# Reading a Binder Interface One Substitution at a Time

Our target is an AAA domain-containing protein from Neisseriaceae, possibly one domain of it: MVIIAVVSTKGGIGKTTLTANLAAVLADMGFRVLMLDTDTQASLSKYYPLHYRAPNGMVELLLGKNDEASIRSAISNTVYPNLDIVLSNNVRDDVQNKVYDRPDRAFLLRNKLVHPCIAENYDAVIIDTKGSVGVIQDAACFAANLLLSPLCPKR

We start from this 84-residue minibinder: MARIIRASEGDSGLHSYEFEIEAADEEEAIQAQVEFLRSVLRILRELLGELLSEDNRDAIDRTAERLASSEGAEFVREHLARLR

Modelled complex:
Amino acid sequence: MVIIAVVSTKGGIGKTTLTANLAAVLADMGFRVLMLDTDTQASLSKYYPLHYRAPNGMVELLLGKNDEASIRSAISNTVYPNLDIVLSNNVRDDVQNKVYDRPDRAFLLRNKLVHPCIAENYDAVIIDTKGSVGVIQDAACFAANLLLSPLCPKR
Amino acid sequence: MARIIRASEGDSGLHSYEFEIEAADEEEAIQAQVEFLRSVLRILRELLGELLSEDNRDAIDRTAERLASSEGAEFVREHLARLR
Repeated sequence: MVIIAVVSTKGGIGKTTLTANLAAVLADMGFRVLMLDTDTQASLSKYYPLHYRAPNGMVELLLGKNDEASIRSAISNTVYPNLDIVLSNNVRDDVQNKVYDRPDRAFLLRNKLVHPCIAENYDAVIIDTKGSVGVIQDAACFAANLLLSPLCPKR
Repeated sequence: MARIIRASEGDSGLHSYEFEIEAADEEEAIQAQVEFLRSVLRILRELLGELLSEDNRDAIDRTAERLASSEGAEFVREHLARLR
């Protein structure tokens, strides 16, 4: 399983589009793909229609128990084969503080993604960090094998 | 256009790539996506292949060949049209 983080920089355009398209192309190729939307604007979460909307999302994936029931409760299915998503639901300011206060904060995401219910069921995890600054982006970078930073050259 | 402008490897073996993305119209946006996908698939295949199944590696090889061909722009257009 490969973990890819797409890191947004200020002034970029179409970064969510690049993330969504990469995920969907990998899924079309036969990869079992899990997208993670860490952005409070939830742009990736609105990109594709859902077949099944899970009761939970990124907050519960980050802060919940490291067990199958808790992790699976955060996984929604898009209408497209092999393409699942953990929806952005971190709209409150206290989510960042709750993550920051954890002594294990850097490993929160990695420890969930290596759980067998993810690691044995997905070939790729794609993390959209656009607009997520601080401890959540740090956790994504600690989990990732590959970091992609799309930049717009305009001033 | 999509081109790699910086590549690095961190202490934990994290591979990091900065991409310059520039497109003035839809045709250039399609070509930029072709170039981006080709680059990412090459990185996955060459540097992260041990994290991939044999089926995943084979799918990369087939898709990378198609993206490098004259069909690359059509592949991306068909994919985007299917999703919309």

Structures and outcomes alike are computed by a prediction model, not measured, and no experiment shows whether any of these designs binds.

## 1. L48I and I60L

The first design carries L48I in helix 1 and I60L in helix 2. With both applied, binding to the target is presumably reduced, so the starting binder remains the running best.

Leu48 rests on the target's Asn145 and Leu146, while Ile48 touches Val2 instead. Nearby, the binder's Leu51 loses its backbone hydrogen bond with Met1 and its contact with Asn145, and Leu52 lets go of Val2. Leu60 keeps Met29 and Phe31, just as Ile60 did. The visible damage gathers around position 48, though the pair doesn't isolate it.

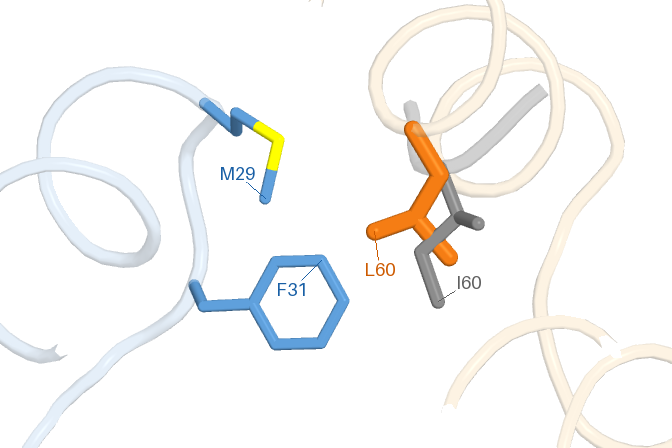
Close-up of I60L, with the old side chain gray, the new one orange, and the target's Met29 and Phe31 blue. In every panel, a dashed line is a polar contact in that particular model; the discussion ignores those that don't recur across predictions.

## 2. Y17H and E22P

Both substitutions sit in strand 2 of the binder. Looking at Y17H with E22P, the predicted binding verdict is unfavorable, and the running best is unchanged.

Tyr17 packs on the target's Leu146. His17 loses that contact but keeps the backbone hydrogen bonds with Leu147 and Ser149. At position 22, Glu leans on Pro153, and Pro hardly reaches it. Leu14 also loses Ala144 and Leu146, and Ser16 loses Leu147. One plausible reason is that His, smaller and more polar than Tyr, is a poorer partner for greasy Leu146.

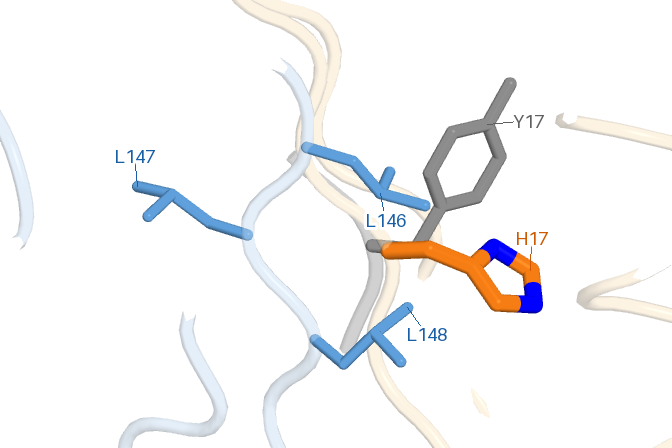
Close-up of Y17H, with the target's Leu146, Leu147 and Leu148.

## 3. H15F and L83I

Now H15F in strand 2, and L83I in the loop near the binder's C-terminus. The effect of the pair on predicted binding is neutral, and neither is carried forward.

His15 meets the target through backbone hydrogen bonds with Asn145 and Leu147, and Phe15 keeps both. Leu83 touches Ala24, Tyr48 and Tyr80, whereas Ile83 holds only Tyr48. The contacts don't explain why that loss goes unpunished.

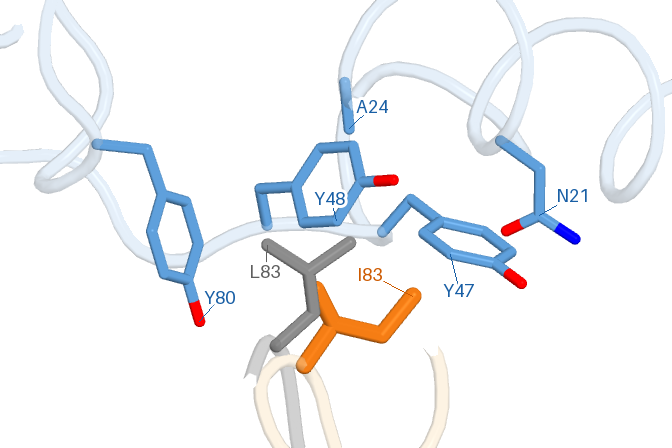
Close-up of L83I, with the target's Ala24, Tyr47, Tyr48 and Tyr80 among the residues drawn.

## 4. L14F, V40I and T63I

This design combines L14F in strand 2, V40I in helix 1 and T63I in helix 2. Status of the trio: predicted affinity is diminished versus the running best, which stays put.

Leu14 touches four target residues, Ala144, Asn145, Leu146 and Leu147. Phe14 keeps only Leu147. The other two hold their ground: Ile40 still packs on Leu22 and Leu148, and Ile63 on Met29. Elsewhere, Ile21 loses Pro150 and Leu44 loses Ile4. Phe is bulkier than Leu, so size may be the problem at position 14.

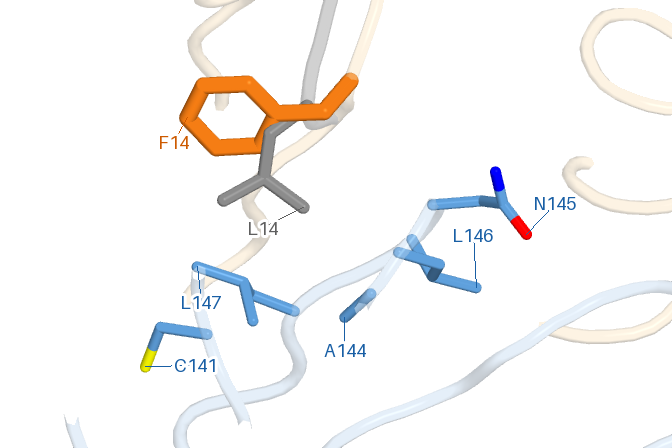
Close-up of L14F, with the target's Ala144, Asn145, Leu146 and Leu147 among the residues drawn.

## 5. F36V and A59V

Next come F36V in helix 1 and A59V in helix 2. Probably, the two together leave the binder binding the target far less tightly, and the running best stands.

Phe36 spans the target's Leu18 and Leu148, but Val36 reaches only Leu18. Val59 keeps Met29 and even adds Phe31. Around them, Ser16 loses Leu147, Ile21 loses Leu18, and Leu37 loses Leu22. The likely reading is that Val is too small to cover the greasy surface that Phe covers, although A59V came along too.

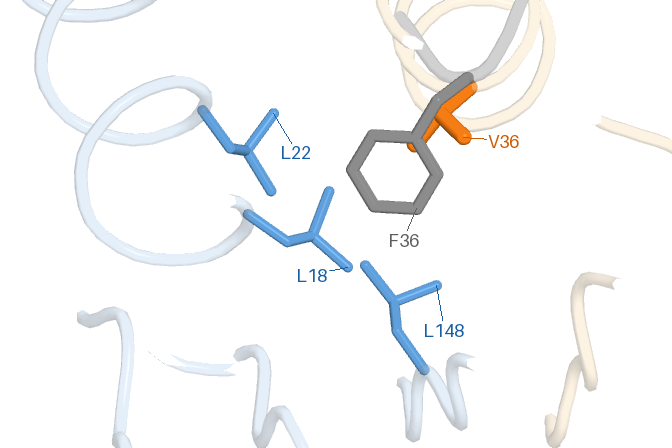
Close-up of F36V, with the target's Leu18, Leu22 and Leu148.

## 6. I21L and L44M

Here we have I21L in strand 2 and L44M in helix 1. With both applied, binding to the target is presumably maintained, with no gain to carry forward.

Leu21 keeps the packing on Leu18 and Pro150, but the backbone hydrogen bond with Leu151 no longer appears. Met44 gives up Val2, keeps Ile4, and adds Leu26 and Phe31. Leu48 gains Val2, while His79 loses Ala24 and its hydrogen bond to the backbone of Val25. Both new side chains are still greasy and of similar size, which may be why the gains and losses balance.

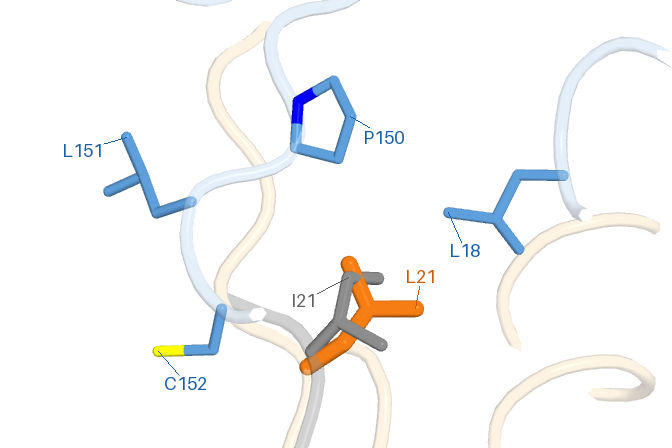
Close-up of I21L, with the target's Leu18, Pro150, Leu151 and Cys152.

## 7. H15F, L37D and N56L

H15F returns, joined by L37D in helix 1 and N56L in helix 2. Looking at the three together, the predicted binding verdict is neutral, and the running best is still the starting binder.

Phe15 again keeps its backbone bonds. Leu37 packs on Leu22 and Val25, and Asp37 makes only marginal contact there. Leu56 holds Phe31 but swaps Asp123 for Gly30. Leu14, Phe36 and Leu44 each lose a contact, on Leu147, Leu148 and Ile4. Meanwhile, Gln33 gains packing on Leu18 and Asn21 and a hydrogen bond to the backbone of Leu18, which may offset those losses.

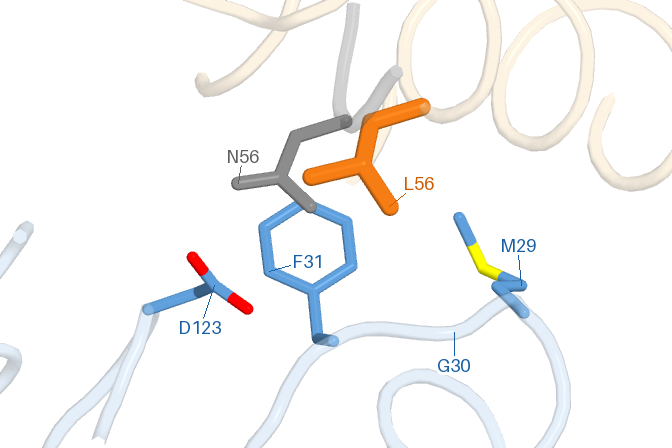
Close-up of N56L, with the target's Met29, Gly30, Phe31 and Asp123.

## 8. Q33H, L37D and H79K

L37D comes back, now with Q33H in helix 1 and H79K in helix 3. The effect of this trio on predicted binding is positive. All three are carried forward, and this design becomes the running best.

Gln33 has a hydrogen bond to Asn21, while His33 packs on Thr17, Leu18 and Asn21. Asp37 is again marginal. His79 packs on Ala24 and Val25 and hydrogen-bonds to Asp28 and the backbone of Val25. Lys79 keeps Ala24 and forms a salt bridge with Asp28. Leu80 gains Asn21 and Arg82 gains Tyr48, but Glu18 loses Ser149, and Leu83 loses Ala24 and Tyr48. A positive Lys plausibly suits negative Asp28, yet no single substitution can claim the gain.

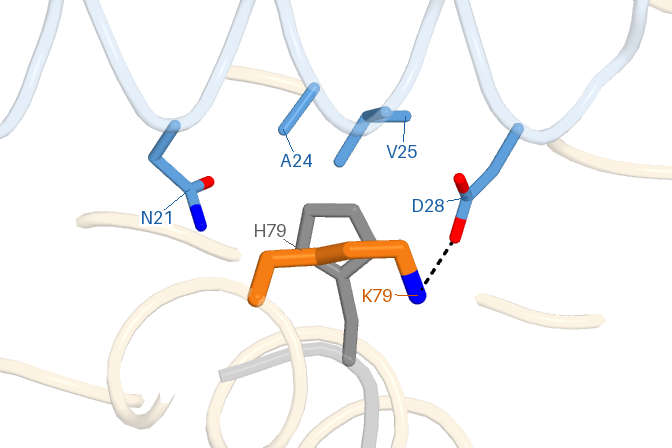
Close-up of H79K, with the target's Asn21, Ala24, Val25 and Asp28.

## 9. F19H and T63S

On the new running best, we try F19H in strand 2 and T63S in helix 2. Status of this pair: predicted affinity is greatly diminished versus the running best, so neither stays.

Phe19 shares backbone hydrogen bonds with the target's Ser149 and Leu151, and Thr63 packs on Met29. With the substitutions in, the model can't settle on a placement, so there are no new contacts to compare. Replacing a large greasy side chain with a more polar one may unsettle the strand, but that is only an inference.

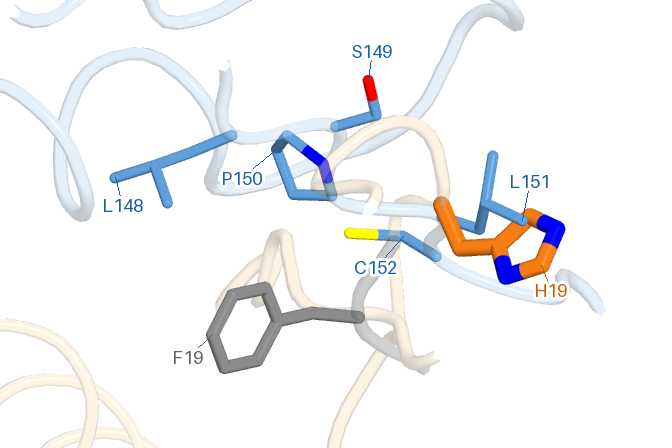
Close-up of F19H, laid onto the earlier design's pose, with the target's Ser149, Pro150 and Leu151 among the residues drawn.

## 10. H15F and L83I

This is the same pair as in design 3, now on a different background. Probably, H15F and L83I leave the binder binding the target more tightly. Both are carried forward in the new running best.

Phe15 once more keeps the backbone bonds with Asn145 and Leu147. The difference shows at position 83. In this background Leu83 touches only Tyr47, while Ile83 reaches Ala20, Tyr47 and Tyr48. Next door, Arg84 gains a backbone hydrogen bond with Tyr47. The same substitution can lose contacts in one setting and gain them in another, which may be why the outcome differs here.

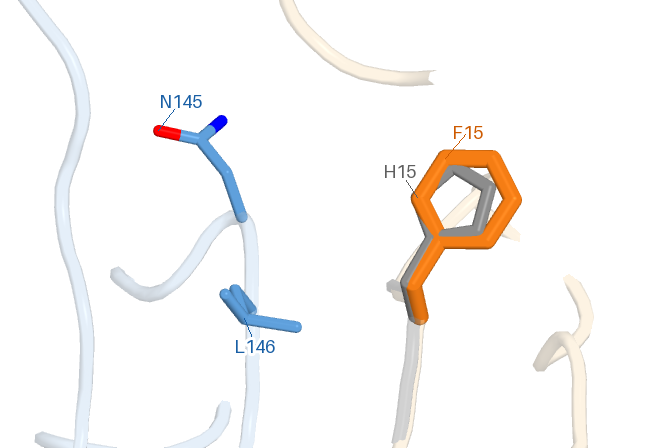
Close-up of H15F, with the target's Asn145 and Leu146.

## 11. E22R, N56L and K79H

We now combine E22R in strand 2, N56L in helix 2 and K79H, which restores the original residue in helix 3. With these applied, binding to the target is presumably much reduced, and the running best holds.

Before the change, Glu22 packs on Pro153, Asn56 on Phe31 and Asp123, and Lys79 pairs with Asp28. Afterwards, the predicted placement is too uncertain to read. His usually carries less positive charge than Lys, so it may serve Asp28 less well, but the trio leaves the blame shared.

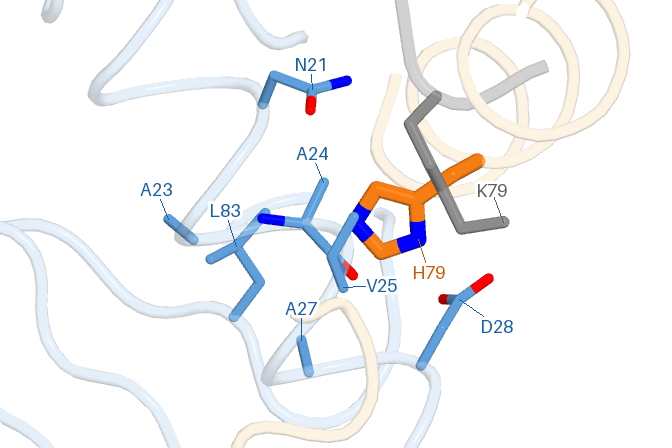
Close-up of K79H, laid onto the earlier design's pose, with the target's Asn21, Ala24, Val25 and Asp28 among the residues drawn.

## 12. L48I and I83V

L48I returns in helix 1, alongside I83V in the C-terminal loop. Looking at the pair, the predicted binding verdict is strongly unfavorable, and the running best is kept.

Ile48 repeats its earlier behavior, leaving Asn145 and Leu146 for Val2. Leu51 again loses Met1 and Asn145, and Leu52 loses Val2. Val83 keeps Tyr47 but drops Ala20 and Tyr48, plausibly because it is smaller than Ile.

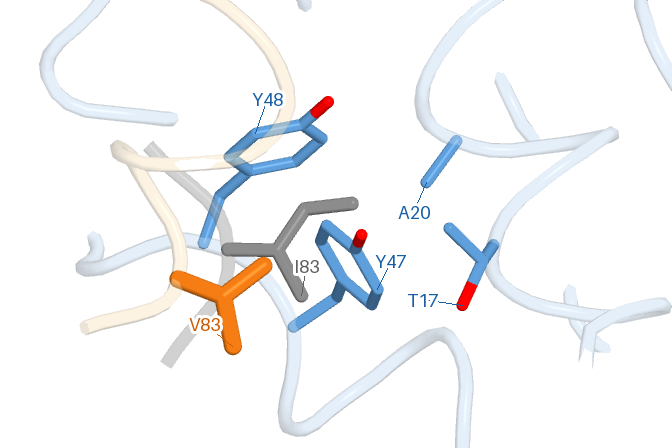
Close-up of I83V, with the target's Thr17, Ala20, Tyr47 and Tyr48.

## 13. Y17F, F19R and L44I

Y17F and F19R fall in strand 2, L44I in helix 1. The effect of the three on predicted binding is strongly negative, and none is kept.

Tyr17 had packed on Leu146, Phe19 had bonded through its backbone to Ser149 and Leu151, and Leu44 had covered Val2 and Ile4. No dependable placement emerges for the new design. Arg19 puts a charge where a greasy aromatic stood, a likely contributor, though the three can't be separated.

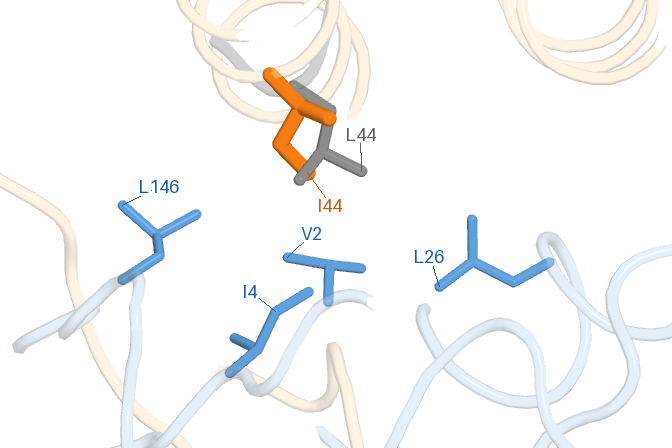
Close-up of L44I, laid onto the earlier design's pose, with the target's Val2, Ile4, Leu26 and Leu146.

## 14. I5L, L48Y and R82E

This design takes I5L in strand 1, L48Y in helix 1 and R82E in helix 3. Status of the trio: predicted affinity is diminished versus the running best, which remains.

Leu5 is as marginal near Leu151 as Ile5 was. Tyr48 keeps Asn145 and Leu146, and adds Val2 and a hydrogen bond to the backbone of Asn145. Leu52 loses Val2. Arg82 had a salt bridge with Asp28 and packed on Tyr48 and Tyr80; Glu82 keeps only Tyr80, with a backbone hydrogen bond to it. A negative Glu cannot pair with negative Asp28, which may outweigh what Tyr48 adds.

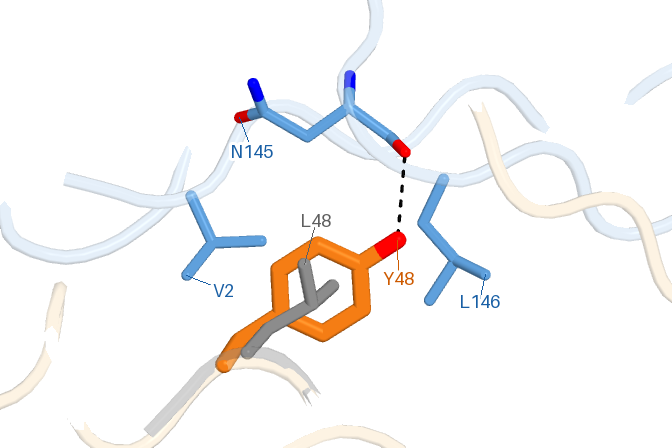
Close-up of L48Y, with the target's Val2, Asn145 and Leu146.

## 15. L14V and N56I

Next, L14V in strand 2 and N56I in helix 2. Probably, the pair leaves the binder binding the target less tightly, and the running best carries on.

Val14 keeps Asn145 and Leu147 but loses Ala144 and Leu146. Ile56 keeps Phe31 and loses Asp123. Leu48 shifts from Asn145 and Leu146 to Val2, Leu44 loses Ile4, and Phe19 gains Leu148. Bulkier Phe14 also lost contacts, so Leu may simply be the right size there.

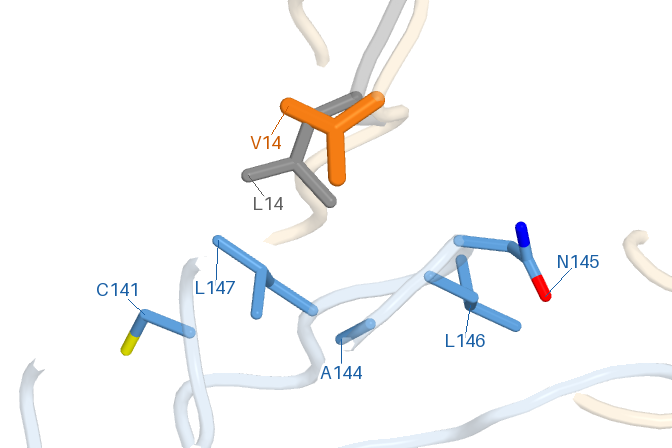
Close-up of L14V, with the target's Ala144, Asn145, Leu146 and Leu147 among the residues drawn.

## 16. D37P, L44K and R84E

D37P and L44K are in helix 1, R84E at the C-terminal end. With all three applied, binding to the target is presumably much reduced, and nothing is carried forward.

Asp37 had little contact to lose. Leu44 covered Val2 and Ile4, and Arg84 packed on Tyr47 and Pro49, with a backbone hydrogen bond to Tyr47. The new placement is unresolved. A charged Lys facing greasy Val2 and Ile4 looks like a poor match, but it is one suspect among three.

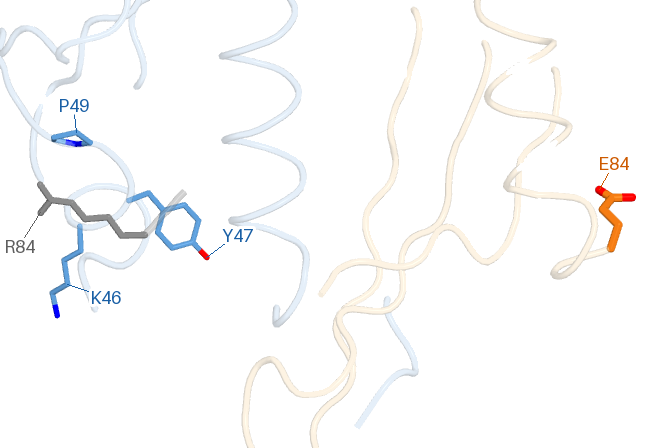
Close-up of R84E, laid onto the earlier design's pose, with the target's Lys46, Tyr47 and Pro49.

## 17. L48Y and I83N

L48Y reappears in helix 1, with I83N in the C-terminal loop. Looking at the two, the predicted binding verdict is unfavorable, and the running best is untouched.

Tyr48 again keeps Asn145 and Leu146 and hydrogen-bonds to the backbone of Asn145. Yet Leu51 loses Asn145 and Leu52 loses Val2. Asn83 holds Tyr47 but loses Ala20 and Tyr48, perhaps because a polar side chain suits that patch less than Ile.

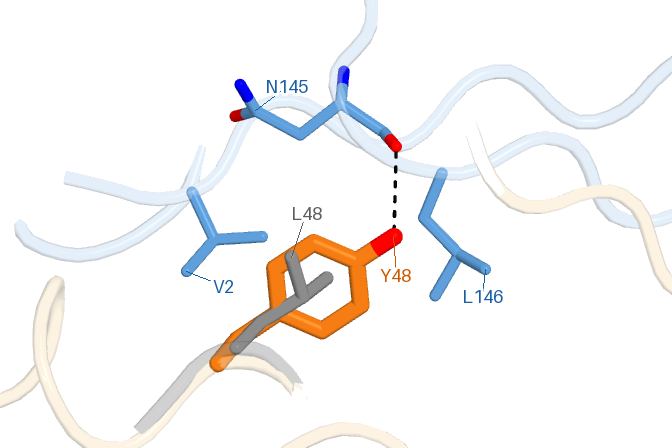
Close-up of L48Y, with the target's Val2, Asn145 and Leu146.

## 18. L51F, R82S and R84G

Here L51F is in helix 1, R82S in helix 3 and R84G at the C-terminal end. The effect of the trio on predicted binding is negative, and the running best keeps its place.

Phe51 retains the backbone hydrogen bond with Met1 and the contact with Asn145, and adds packing on Met1 and Val2. Ser82 loses the salt bridge with Asp28 and the packing on both tyrosines, leaving a backbone hydrogen bond to Tyr80. Gly84 has no lasting contact. Leu48 loses Asn145, Leu52 loses Val2, and Phe75 gains Asp28. Uncharged Ser cannot replace Arg's salt bridge, a plausible part of the loss.

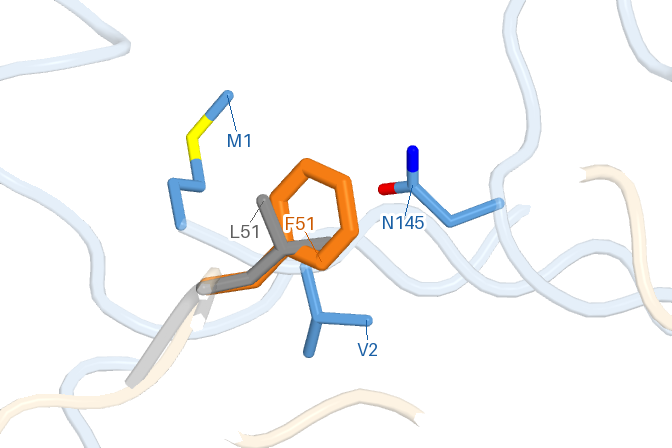
Close-up of L51F, with the target's Met1, Val2 and Asn145.

## The best design and what this target wants

The overall best is the design from trial 10, predicted to bind better than the start. It carries H15F, Q33H, L37D, H79K and L83I: MARIIRASEGDSGLFSYEFEIEAADEEEAIQAHVEFDRSVLRILRELLGELLSEDNRDAIDRTAERLASSEGAEFVREKLARIR

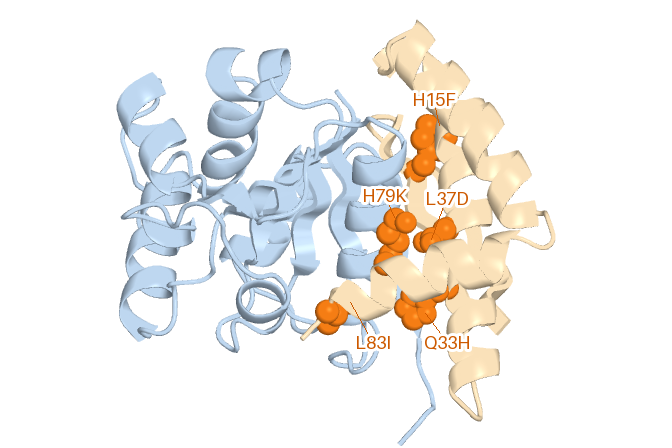
The whole final complex, target pale blue and binder pale orange, with the side chains that differ from the start as orange spheres.

The predictions favor a greasy core. Leu14 and Leu48 look well sized for the surface around Asn145 and Leu146: Phe or Val at 14, and Ile or Tyr at 48, all came with losses, even when Tyr48 added contacts. Phe36 should stay large to cover Leu18 and Leu148. Position 44 wants a greasy side chain. Met was tolerated, while Ile and Lys appeared only in designs that fared far worse.

Strand 2 pairs with the target's strand through its backbone, but its side chains still matter. Keep Tyr17 and Phe19, and avoid His or Arg at 19. Position 15 is more forgiving and accepts Phe.

Near Asp28, positive charge is favored: Lys79 and Arg82 both pair with it, and Glu or Ser at 82 came with losses. At position 83, Ile is the best choice seen, with Val and Asn both reaching less of the target. Keep Arg84 beside it.

Hold these lessons loosely. Every substitution traveled with at least one other, so each is a lead worth testing alone.